Antibody Fv variants against a DUF4864 domain-containing protein

Target, a DUF4864 domain-containing protein from Alphaproteobacteria: MRSIILSLTLMLGLAAPLRADEDAQAVITAQIEAFLAQDVTRAYDYASPFIQQKFGSPEQFGAMVREGYPMVWRPSDVTFLEMREIAGRLWQGVRVVDTAGAGWIVDYEMIETPEGWRINGVTVRPAPDASV

Starting Fv, numbered sequentially along each chain: VH: EVQLVQSGAEVKKPGSSVKVSCKASGYTFRRYIISWVRQAPGQGLEWMGEIIVRSGRTYYAQKFQGRVTITADESTSTAYMELSSLRSEDTAVYYCARSEYFGFEHLEYWGQGTLVTVSS VL: NFMLTQPHSVSESPGKTVTISCTRSSGSITRNYVQWYQQRPGSAPTTVIYRNNERPSGVPDRFSGSIDSSSNSASLTISGLKTEDEADYYCQSLDASAYELVFGGGTKLTVL

Modelled complex:
Amino acid sequence: MRSIILSLTLMLGLAAPLRADEDAQAVITAQIEAFLAQDVTRAYDYASPFIQQKFGSPEQFGAMVREGYPMVWRPSDVTFLEMREIAGRLWQGVRVVDTAGAGWIVDYEMIETPEGWRINGVTVRPAPDASV
Amino acid sequence: EVQLVQSGAEVKKPGSSVKVSCKASGYTFRRYIISWVRQAPGQGLEWMGEIIVRSGRTYYAQKFQGRVTITADESTSTAYMELSSLRSEDTAVYYCARSEYFGFEHLEYWGQGTLVTVSS
Amino acid sequence: NFMLTQPHSVSESPGKTVTISCTRSSGSITRNYVQWYQQRPGSAPTTVIYRNNERPSGVPDRFSGSIDSSSNSASLTISGLKTEDEADYYCQSLDASAYELVFGGGTKLTVL
């Protein structure tokens, strides 16, 4: 997929935001896939350097996510929502379903590092039940 | 409901140590971070350090490095802050506060504060 | 290592609007989230704004937060001032390189 082709007539200056969206979403997808594979080492590699320093090891990071964030640990029905830039930070909303069938909105804070986009934190809230 | 209940006021002599406790209830203690913040009379808030309860990892403000020790006891859901080599300028209200792992910048729940008075 | 600078005091009449500034001395204000705490005399601080502009449940929408990159500052705005808003207000952010939470010096709000 080419960001310029998707918004070809919108000018060259807009290609960066579309590429940033795709790159950040790819990192979130990769971390979700790592959790679903129970590969906490790989999931940890997608966390920001600050998050890595805070938890100190993939094992501690993985245990924290499993115990405290089950909708991040084993999500299903993953749907990317609106991405927003606020005060120089990129946010990606993601709708998920947990193993109990409950819907959640996970807001991923994304930061750009020399190695690419990384996940600097999440906040979690119940999804609005618009389907019911 | 989330509660952080701290130990009572203390009067200390210069050169001694103080250990303040912070008992947590209403949530799963090991899943959170506890920070300690102090406030000298008529002054502002000053972050002292934190503990990640699950791992026991601690981080201290440079100003207090070497004098402060923060610990947590999961069996009693209690965090502690010990400040050594007390001086009169350590007279302050000491607060514990809770933050989330992913939201650690925000001190969302606070204890009631513990007045520590250092006087000769 | 950076500092957060706030005015020492501000005052305004009931029903009016006040803005309290928080200026970061080095590095961009956008680098780390800004929190705002209210502290009434004899009480522990409570959050009125976190993550630049979010309100905890129970905080009225007349409290708002904003960031101005050009002045390297954050602002807390309180509209429709009430006498119960009289308190000390602190901004706070993370110094990620030092791994410390940094508070501003605090602003005493008087509602006259």
């Amino acid at each position: 997929m080419r960001s310029i082709i998707l918004s070809l007539t919108l000018m060259l200056g807009l290609a960066a935001p579309l590429r940033a969206d795709e790159d950040a979403q790819a990192v979130i997808t990769a971390q979700i896939e790592a959790f679903l594979a129970q590969d906490v080492t790989r999931a940890y590699d997608y966390a920001s350097p600050f998050i890595q320093q805070k938890f100190g090891s993939p094992e501690q990071f993985g245990a924290m996510v499993r115990e405290g964030y089950p909708m991040v640990w084993r999500p299903s029905d993953v749907t990317f929502l609106e991405m927003r830039e606020i005060a120089g930070r990129l946010w990606q909303g993601v709708r998920v379903v947990d193993t109990a069938g409950a819907g959640w909105i996970v807001d991923y804070e994304m930061i750009e590092t020399p190695e690419g986009w990384r996940i600097n934190g999440v906040t979690v809230r119940p999804a609005p039940d618009a389907s019911v | 409901e989330v509660q952080l209940v701290q130990s009572g006021a203390e009067v200390k002599k210069p050169g001694s140590s103080v250990k303040v406790s912070c008992k947590a209830s209403g949530y799963t203690f090991r899943r959170y971070i506890i920070s300690w913040v102090r406030q000298a009379p008529g002054q502002g808030l000053e972050w002292m350090g934190e503990i990640i309860v699950r791992s026991g990892r601690t981080y201290y403000a440079q100003k207090f490095q070497g004098r402060v020790t923060i610990t947590a006891d999961e069996s009693t859901s209690t965090a502690y802050m010990e400040l050594s080599s007390l001086r009169s300028e350590d007279t302050a209200v000491y607060y514990c506060a809770r933050s989330e792992y992913f939201g650690f910048e925000h001190l969302e729940y606070w204890g009631q504060g513990t007045l520590v008075t250092v006087s000769s | 290592n950076f500092m957060l600078t706030q005015p020492h005091s501000v005052s305004e009449s009931p029903g009016k609007t006040v803005t309290i500034s928080c200026t970061r001395s080095s590095g961009s204000i956008t680098r780390n989230y800004v929190q705002w705490y209210q502290q009434r005399p004899g009480s522990a601080p409570t959050t009125v704004i976190y993550r630049n502009n979010e309100r905890p449940s129970g905080v009225p929408d007349r409290f708002s937060g904003s960031i101005d990159s050009s002045s390297n500052s954050a602002s807390l705005t309180i509209s429709g001032l009430k006498t119960e808003d009289e308190a000390d207000y602190y901004c706070q952010s993370l110094d990620a390189s030092a791994y410390e939470l940094v508070f501003g010096g605090g602003t005493k709000l008087t509602v006259l």

All structures and all gains or losses in binding were computed, and none was checked by experiment.

1. Heavy-chain G103S added a side chain to a CDR-H3 glycine that had no consistent target contact. The mutant underperformed the starting design in silico and could not be placed reliably on the target. The loop may need glycine's small size or flexibility.

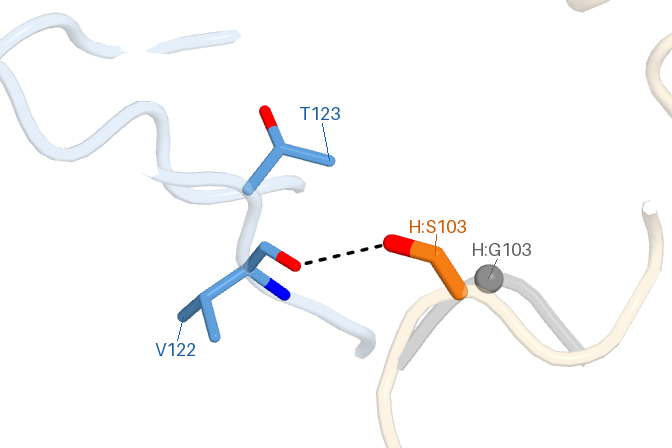
Heavy-chain G103S near target Val122 and Thr123, with the old residue gray, the new one orange and target residues blue. In every panel, a dashed line is a polar contact in that particular model; only those that persist from model to model count as bonds in the text.

2. Heavy-chain S55D put an acid in CDR-H2, where serine had only grazed target Gln60. It was predicted to be damaging. No dependable model of the complex emerged, and so slight an original contact did not explain the loss.

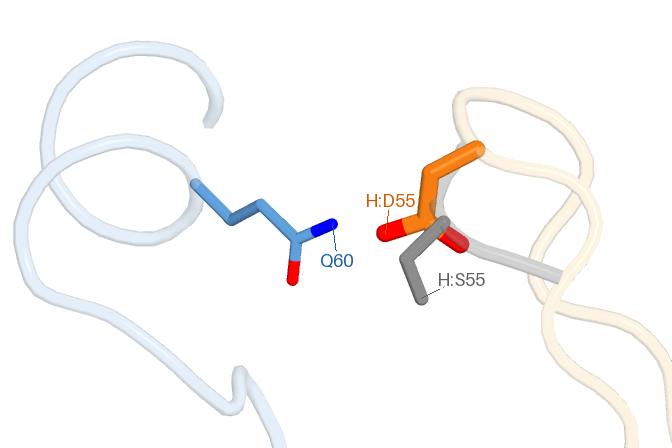
Heavy-chain S55D beside target Gln60.

3. Heavy-chain F102I replaced a CDR-H3 ring nestled among target Ile51, Phe55, Phe61, Met64, Tyr69, Gly121 and Val122. The mutant underperformed badly in silico, and its binding mode was uncertain. Isoleucine, though hydrophobic, probably could not fill this pocket as the ring did.

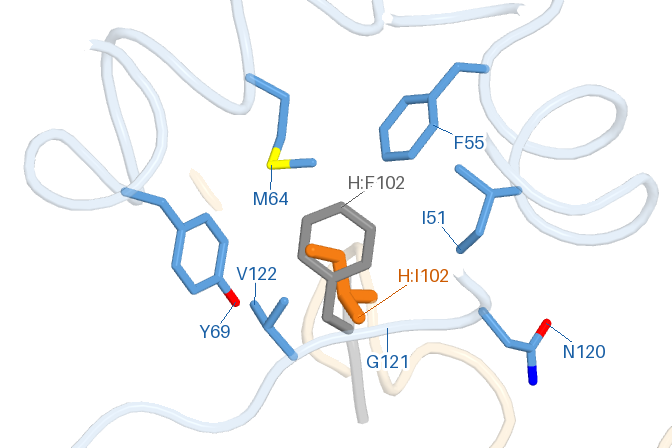
Heavy-chain F102I among target Ile51, Phe55, Met64 and Tyr69.

4. Heavy-chain Y101H changed the neighboring tyrosine, which lay against target Phe55 and Met64. The substitution was predicted to be damaging. No reliable structure was obtained, but a more polar ring may have suited that nonpolar patch less well.

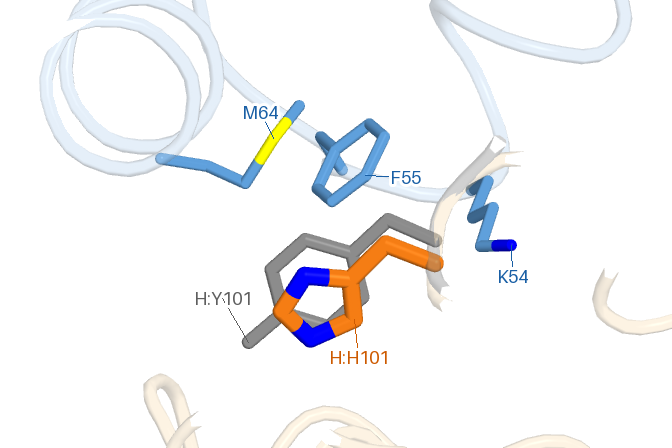
Heavy-chain Y101H with target Lys54, Phe55 and Met64.

5. Heavy-chain F102T put threonine in place of the ring in the target's hydrophobic pocket. It was predicted to be severely damaging, and the complex could not be modelled with confidence. A short, polar side chain presumably forfeited most of the packing.

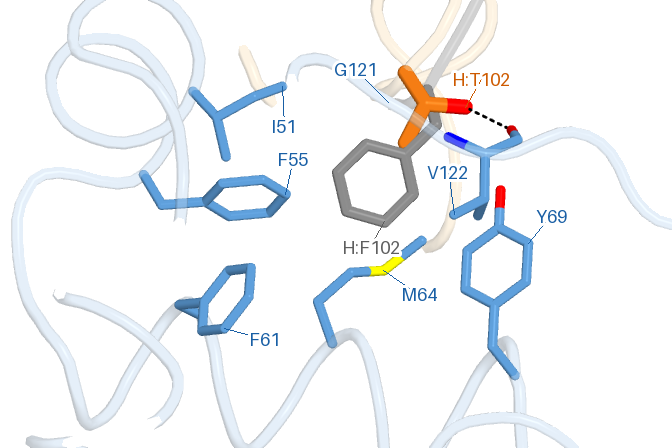
Heavy-chain F102T among target Ile51, Phe55, Phe61 and Tyr69.

6. Heavy-chain I33P/F102D altered the same pocket residue along with a CDR-H1 isoleucine that brushed target Lys54. This mutant underperformed by a wide margin in silico and gave no trustworthy complex. Burying a charge was probably costly, although the proline's effect could not be separated.

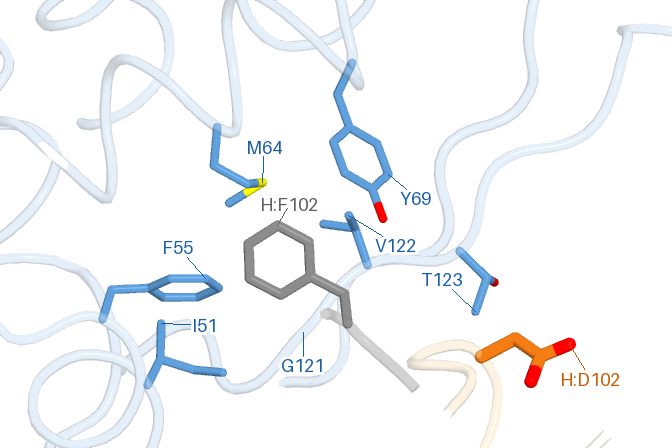
Heavy-chain F102D, laid onto the earlier design's pose, with target Ile51, Phe55, Met64 and Tyr69.

7. Heavy-chain Y101F removed the hydroxyl from the tyrosine resting on target Phe55 and Met64. The change was predicted to be highly damaging, and the mutant's placement was unresolved. The original contacts did not explain this, since they included no hydrogen bond from the hydroxyl.

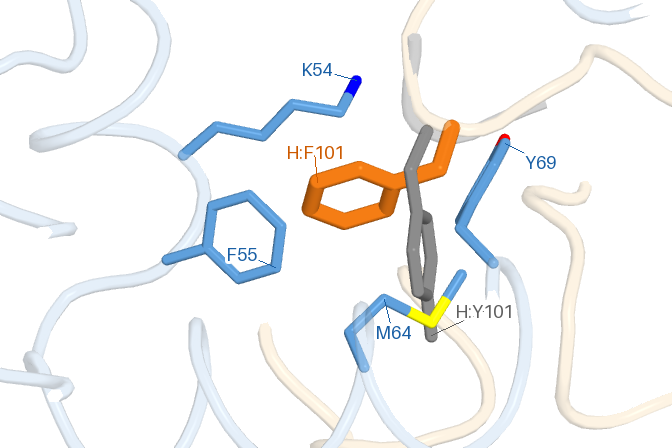
Heavy-chain Y101F with target Lys54, Phe55, Met64 and Tyr69.

8. Heavy-chain R54L replaced a CDR-H2 arginine that formed a salt bridge with target Glu67 but sat close to target Arg66. The mutant outperformed the starting design in silico and became the current lead. Leucine packed against target Ala63 and Met64, while target Lys54 lost its salt bridge to heavy-chain Glu50 and gained a hydrogen bond to the heavy-chain Tyr101 backbone. Nonpolar packing and relief of charge repulsion likely outweighed the lost ion pairs.

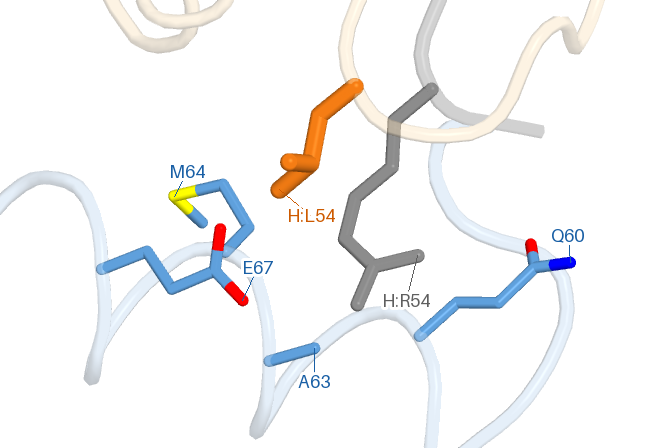
Heavy-chain R54L with target Gln60, Ala63, Met64 and Glu67.

9. Light-chain Y33A/N52D changed a CDR-L1 tyrosine that hydrogen-bonded to target Trp91 and leaned on it and Glu109, plus a CDR-L2 asparagine that skimmed target Ala87. The pair was predicted to be strongly advantageous and was carried forward. Light-chain Asp52 formed a salt bridge with target Arg89, which scarcely met the new alanine and lost its bond to the light-chain Arg31 backbone. Heavy-chain Arg31 gained a salt bridge with target Glu67, and heavy-chain Phe102 a backbone-to-backbone hydrogen bond with target Val122. Charge pairing and a resettled interface may both have helped, but neither substitution was tried alone.

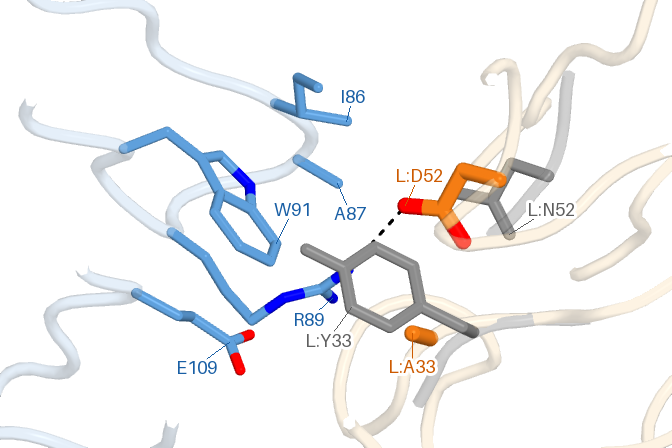
Light-chain Y33A/N52D with target Ala87, Arg89, Trp91 and Glu109.

10. Heavy-chain Y101D replaced a residue that now touched target Phe55, Met64 and Tyr69 and bonded through its backbone to target Lys54. In silico, the mutant underperformed the current lead. Aspartate instead contacted target Thr123 and hydrogen-bonded to the target Val124 backbone, while heavy-chain Arg31 lost its hold on target Glu67. The charge seemed to steer the loop away from the hydrophobic patch.

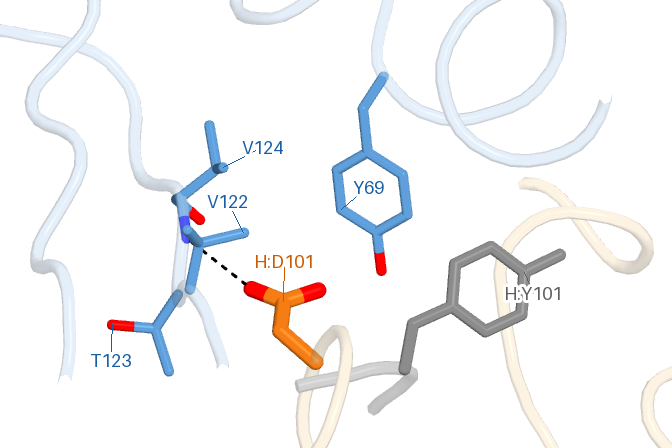
Heavy-chain Y101D, with the old binder laid onto the new pose, near target Tyr69, Thr123 and Val124.

11. Light-chain T30S/L94W changed a CDR-L1 threonine touching target Ala87 and Arg89, and a CDR-L3 leucine resting on target Phe50. Together they were predicted to be damaging. Serine kept its backbone hydrogen bond to target Arg89 but lost the Ala87 contact, and tryptophan found no stable partner. The missing packing probably outweighed gains elsewhere, including a restored salt bridge from heavy-chain Glu50 to target Lys54.

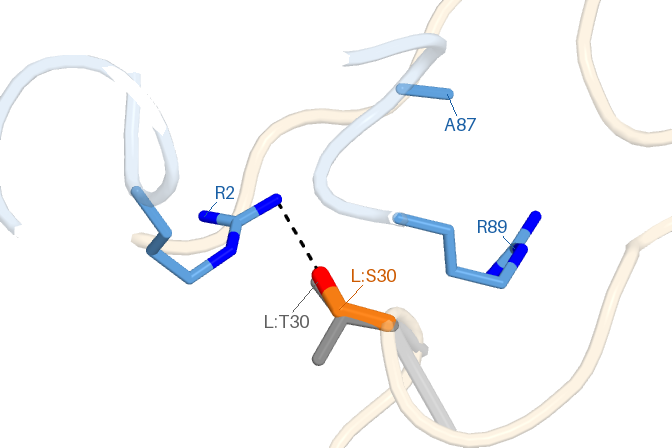
Light-chain T30S near target Ala87 and Arg89.

12. Heavy-chain I52Y/R57Q altered CDR-H2, where isoleucine contacted target Lys54, Phe55 and Met64, and arginine lay on target Phe55 while hydrogen-bonding to the Gln53 and Lys54 backbone. The mutant greatly underperformed in silico. Tyrosine hydrogen-bonded to target Lys54 and kept some packing, but glutamine disengaged, and heavy-chain Tyr59 lost its bond to target Gln53. Losing these bonds to the target backbone was a plausible cause, though either substitution could have been responsible.

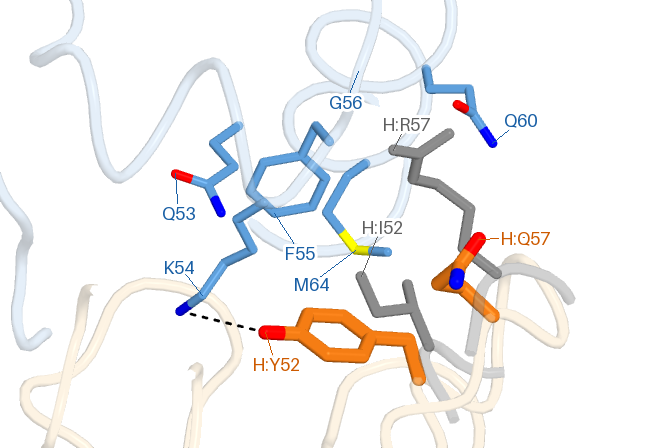
Heavy-chain I52Y/R57Q with target Gln53, Lys54, Phe55 and Met64.

13. Heavy-chain R30N/Y101M replaced a CDR-H1 arginine paired with target Glu67, and the tyrosine on target Phe55, Met64 and Tyr69. The combination was predicted to be tolerated, and the current lead stayed. Asparagine made no lasting contact, whereas methionine preserved the tyrosine's packing and its backbone bond to target Lys54. An aromatic ring thus appeared dispensable here, although opposing effects may have cancelled.

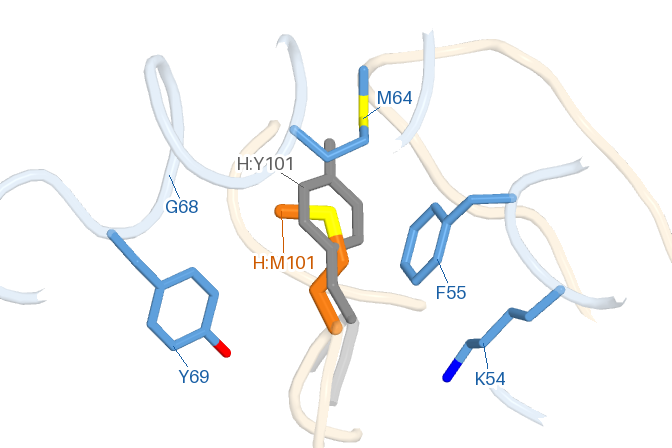
Heavy-chain Y101M with target Lys54, Phe55, Met64 and Tyr69.

14. Light-chain N32R lengthened a CDR-L1 residue that hardly reached target Arg89. The mutant roughly matched the current lead in silico and was not kept. The new arginine lay against target Phe50, while heavy-chain Arg57 lost its packing on target Phe55, perhaps an even trade.

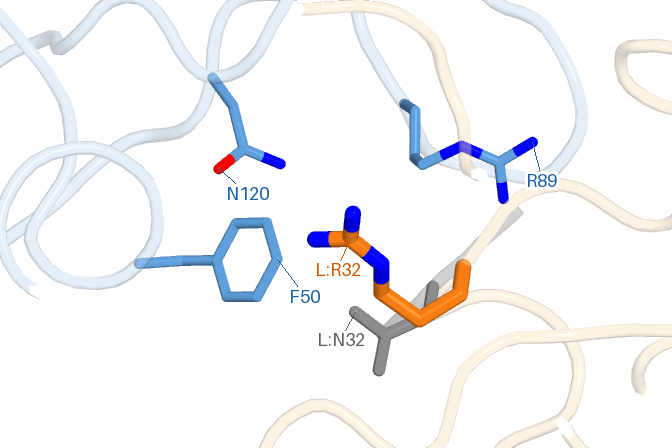
Light-chain N32R with target Phe50, Arg89 and Asn120.

15. Heavy-chain R30K/R31Y replaced both CDR-H1 arginines that formed salt bridges with target Glu67. The result underperformed in silico. Lysine did not hold a contact, while tyrosine hydrogen-bonded to target Glu67 and packed against it and Gly68. Neutral hydrogen bonds apparently could not make up for losing both ion pairs.

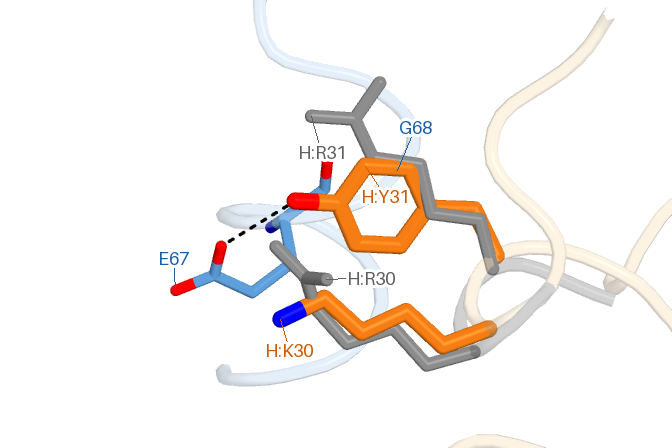
Heavy-chain R30K/R31Y beside target Glu67 and Gly68.

16. Heavy-chain Y101P put proline in place of the tyrosine that met target Lys54, Phe55, Met64 and Tyr69. It was predicted to be advantageous, and the mutant became the current lead. Proline kept the same packing partners and the backbone hydrogen bond, while heavy-chain Phe102 exchanged packing on target Val122 for Met64. With so little change in contacts, the benefit may have come from stiffening CDR-H3 in a suitable shape.

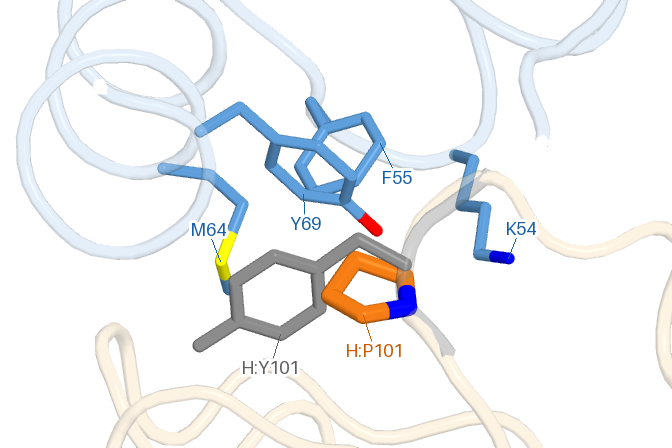
Heavy-chain Y101P with target Lys54, Phe55, Met64 and Tyr69.

17. Heavy-chain R57K exchanged the arginine that bonded to the target Lys54 backbone and rested on target Phe55. The substitution was predicted to be tolerated but was not adopted. Lysine made only glancing contact with target Gln53, Lys54, Phe55 and Gln60, suggesting that arginine's specific contacts were not essential in this background.

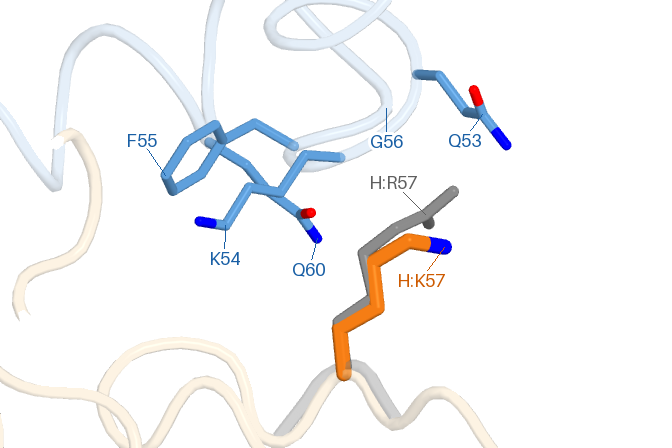
Heavy-chain R57K near target Gln53, Lys54, Phe55 and Gln60.

Mutant 16 ranked best overall and far outperformed the starting design in silico. It combined heavy-chain R54L/Y101P with light-chain Y33A/N52D, and its interface was modelled with confidence.

Its sequence: VH: EVQLVQSGAEVKKPGSSVKVSCKASGYTFRRYIISWVRQAPGQGLEWMGEIIVLSGRTYYAQKFQGRVTITADESTSTAYMELSSLRSEDTAVYYCARSEPFGFEHLEYWGQGTLVTVSS VL: NFMLTQPHSVSESPGKTVTISCTRSSGSITRNAVQWYQQRPGSAPTTVIYRDNERPSGVPDRFSGSIDSSSNSASLTISGLKTEDEADYYCQSLDASAYELVFGGGTKLTVL

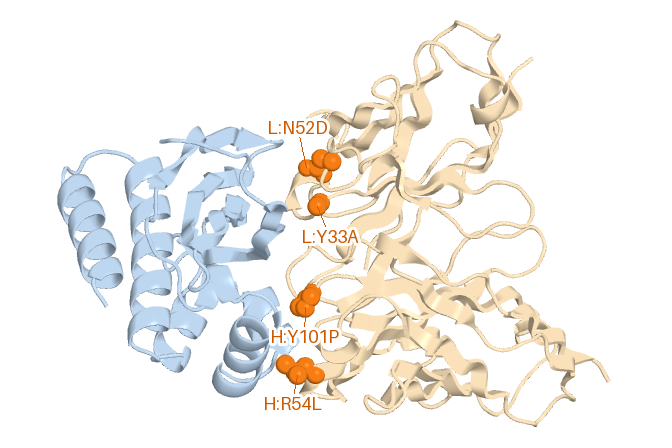
The final complex, with the target pale blue, the binder pale orange and side chains that differ from the start as orange spheres.

Above all, the predictions favored phenylalanine at heavy-chain position 102, in the pocket lined by target Ile51, Phe55, Phe61, Met64, Val65 and Tyr69. Every mutant that replaced it fared far worse. Beside it, heavy-chain position 103 preferred glycine to serine, and position 101 did best with proline and accepted methionine in a double mutant. Histidine, aspartate and especially phenylalanine were disfavored at 101, so hydrophobicity alone was no guide.

Around this core, the predictions favored leucine over arginine at heavy-chain position 54, near target Ala63, Met64 and Arg66. They also favored complementary charges, with at least one arginine at heavy-chain position 30 or 31 facing target Glu67, and light-chain Asp52, introduced together with Ala33, facing target Arg89. Heavy-chain position 57 accepted either arginine or lysine. The computed results argued against aspartate at heavy-chain position 55, and against the paired substitutions that put bulky aromatics in place of heavy-chain Ile52 or light-chain Leu94, whose aliphatic side chains lay along the target helix bearing Phe50, Lys54 and Phe55.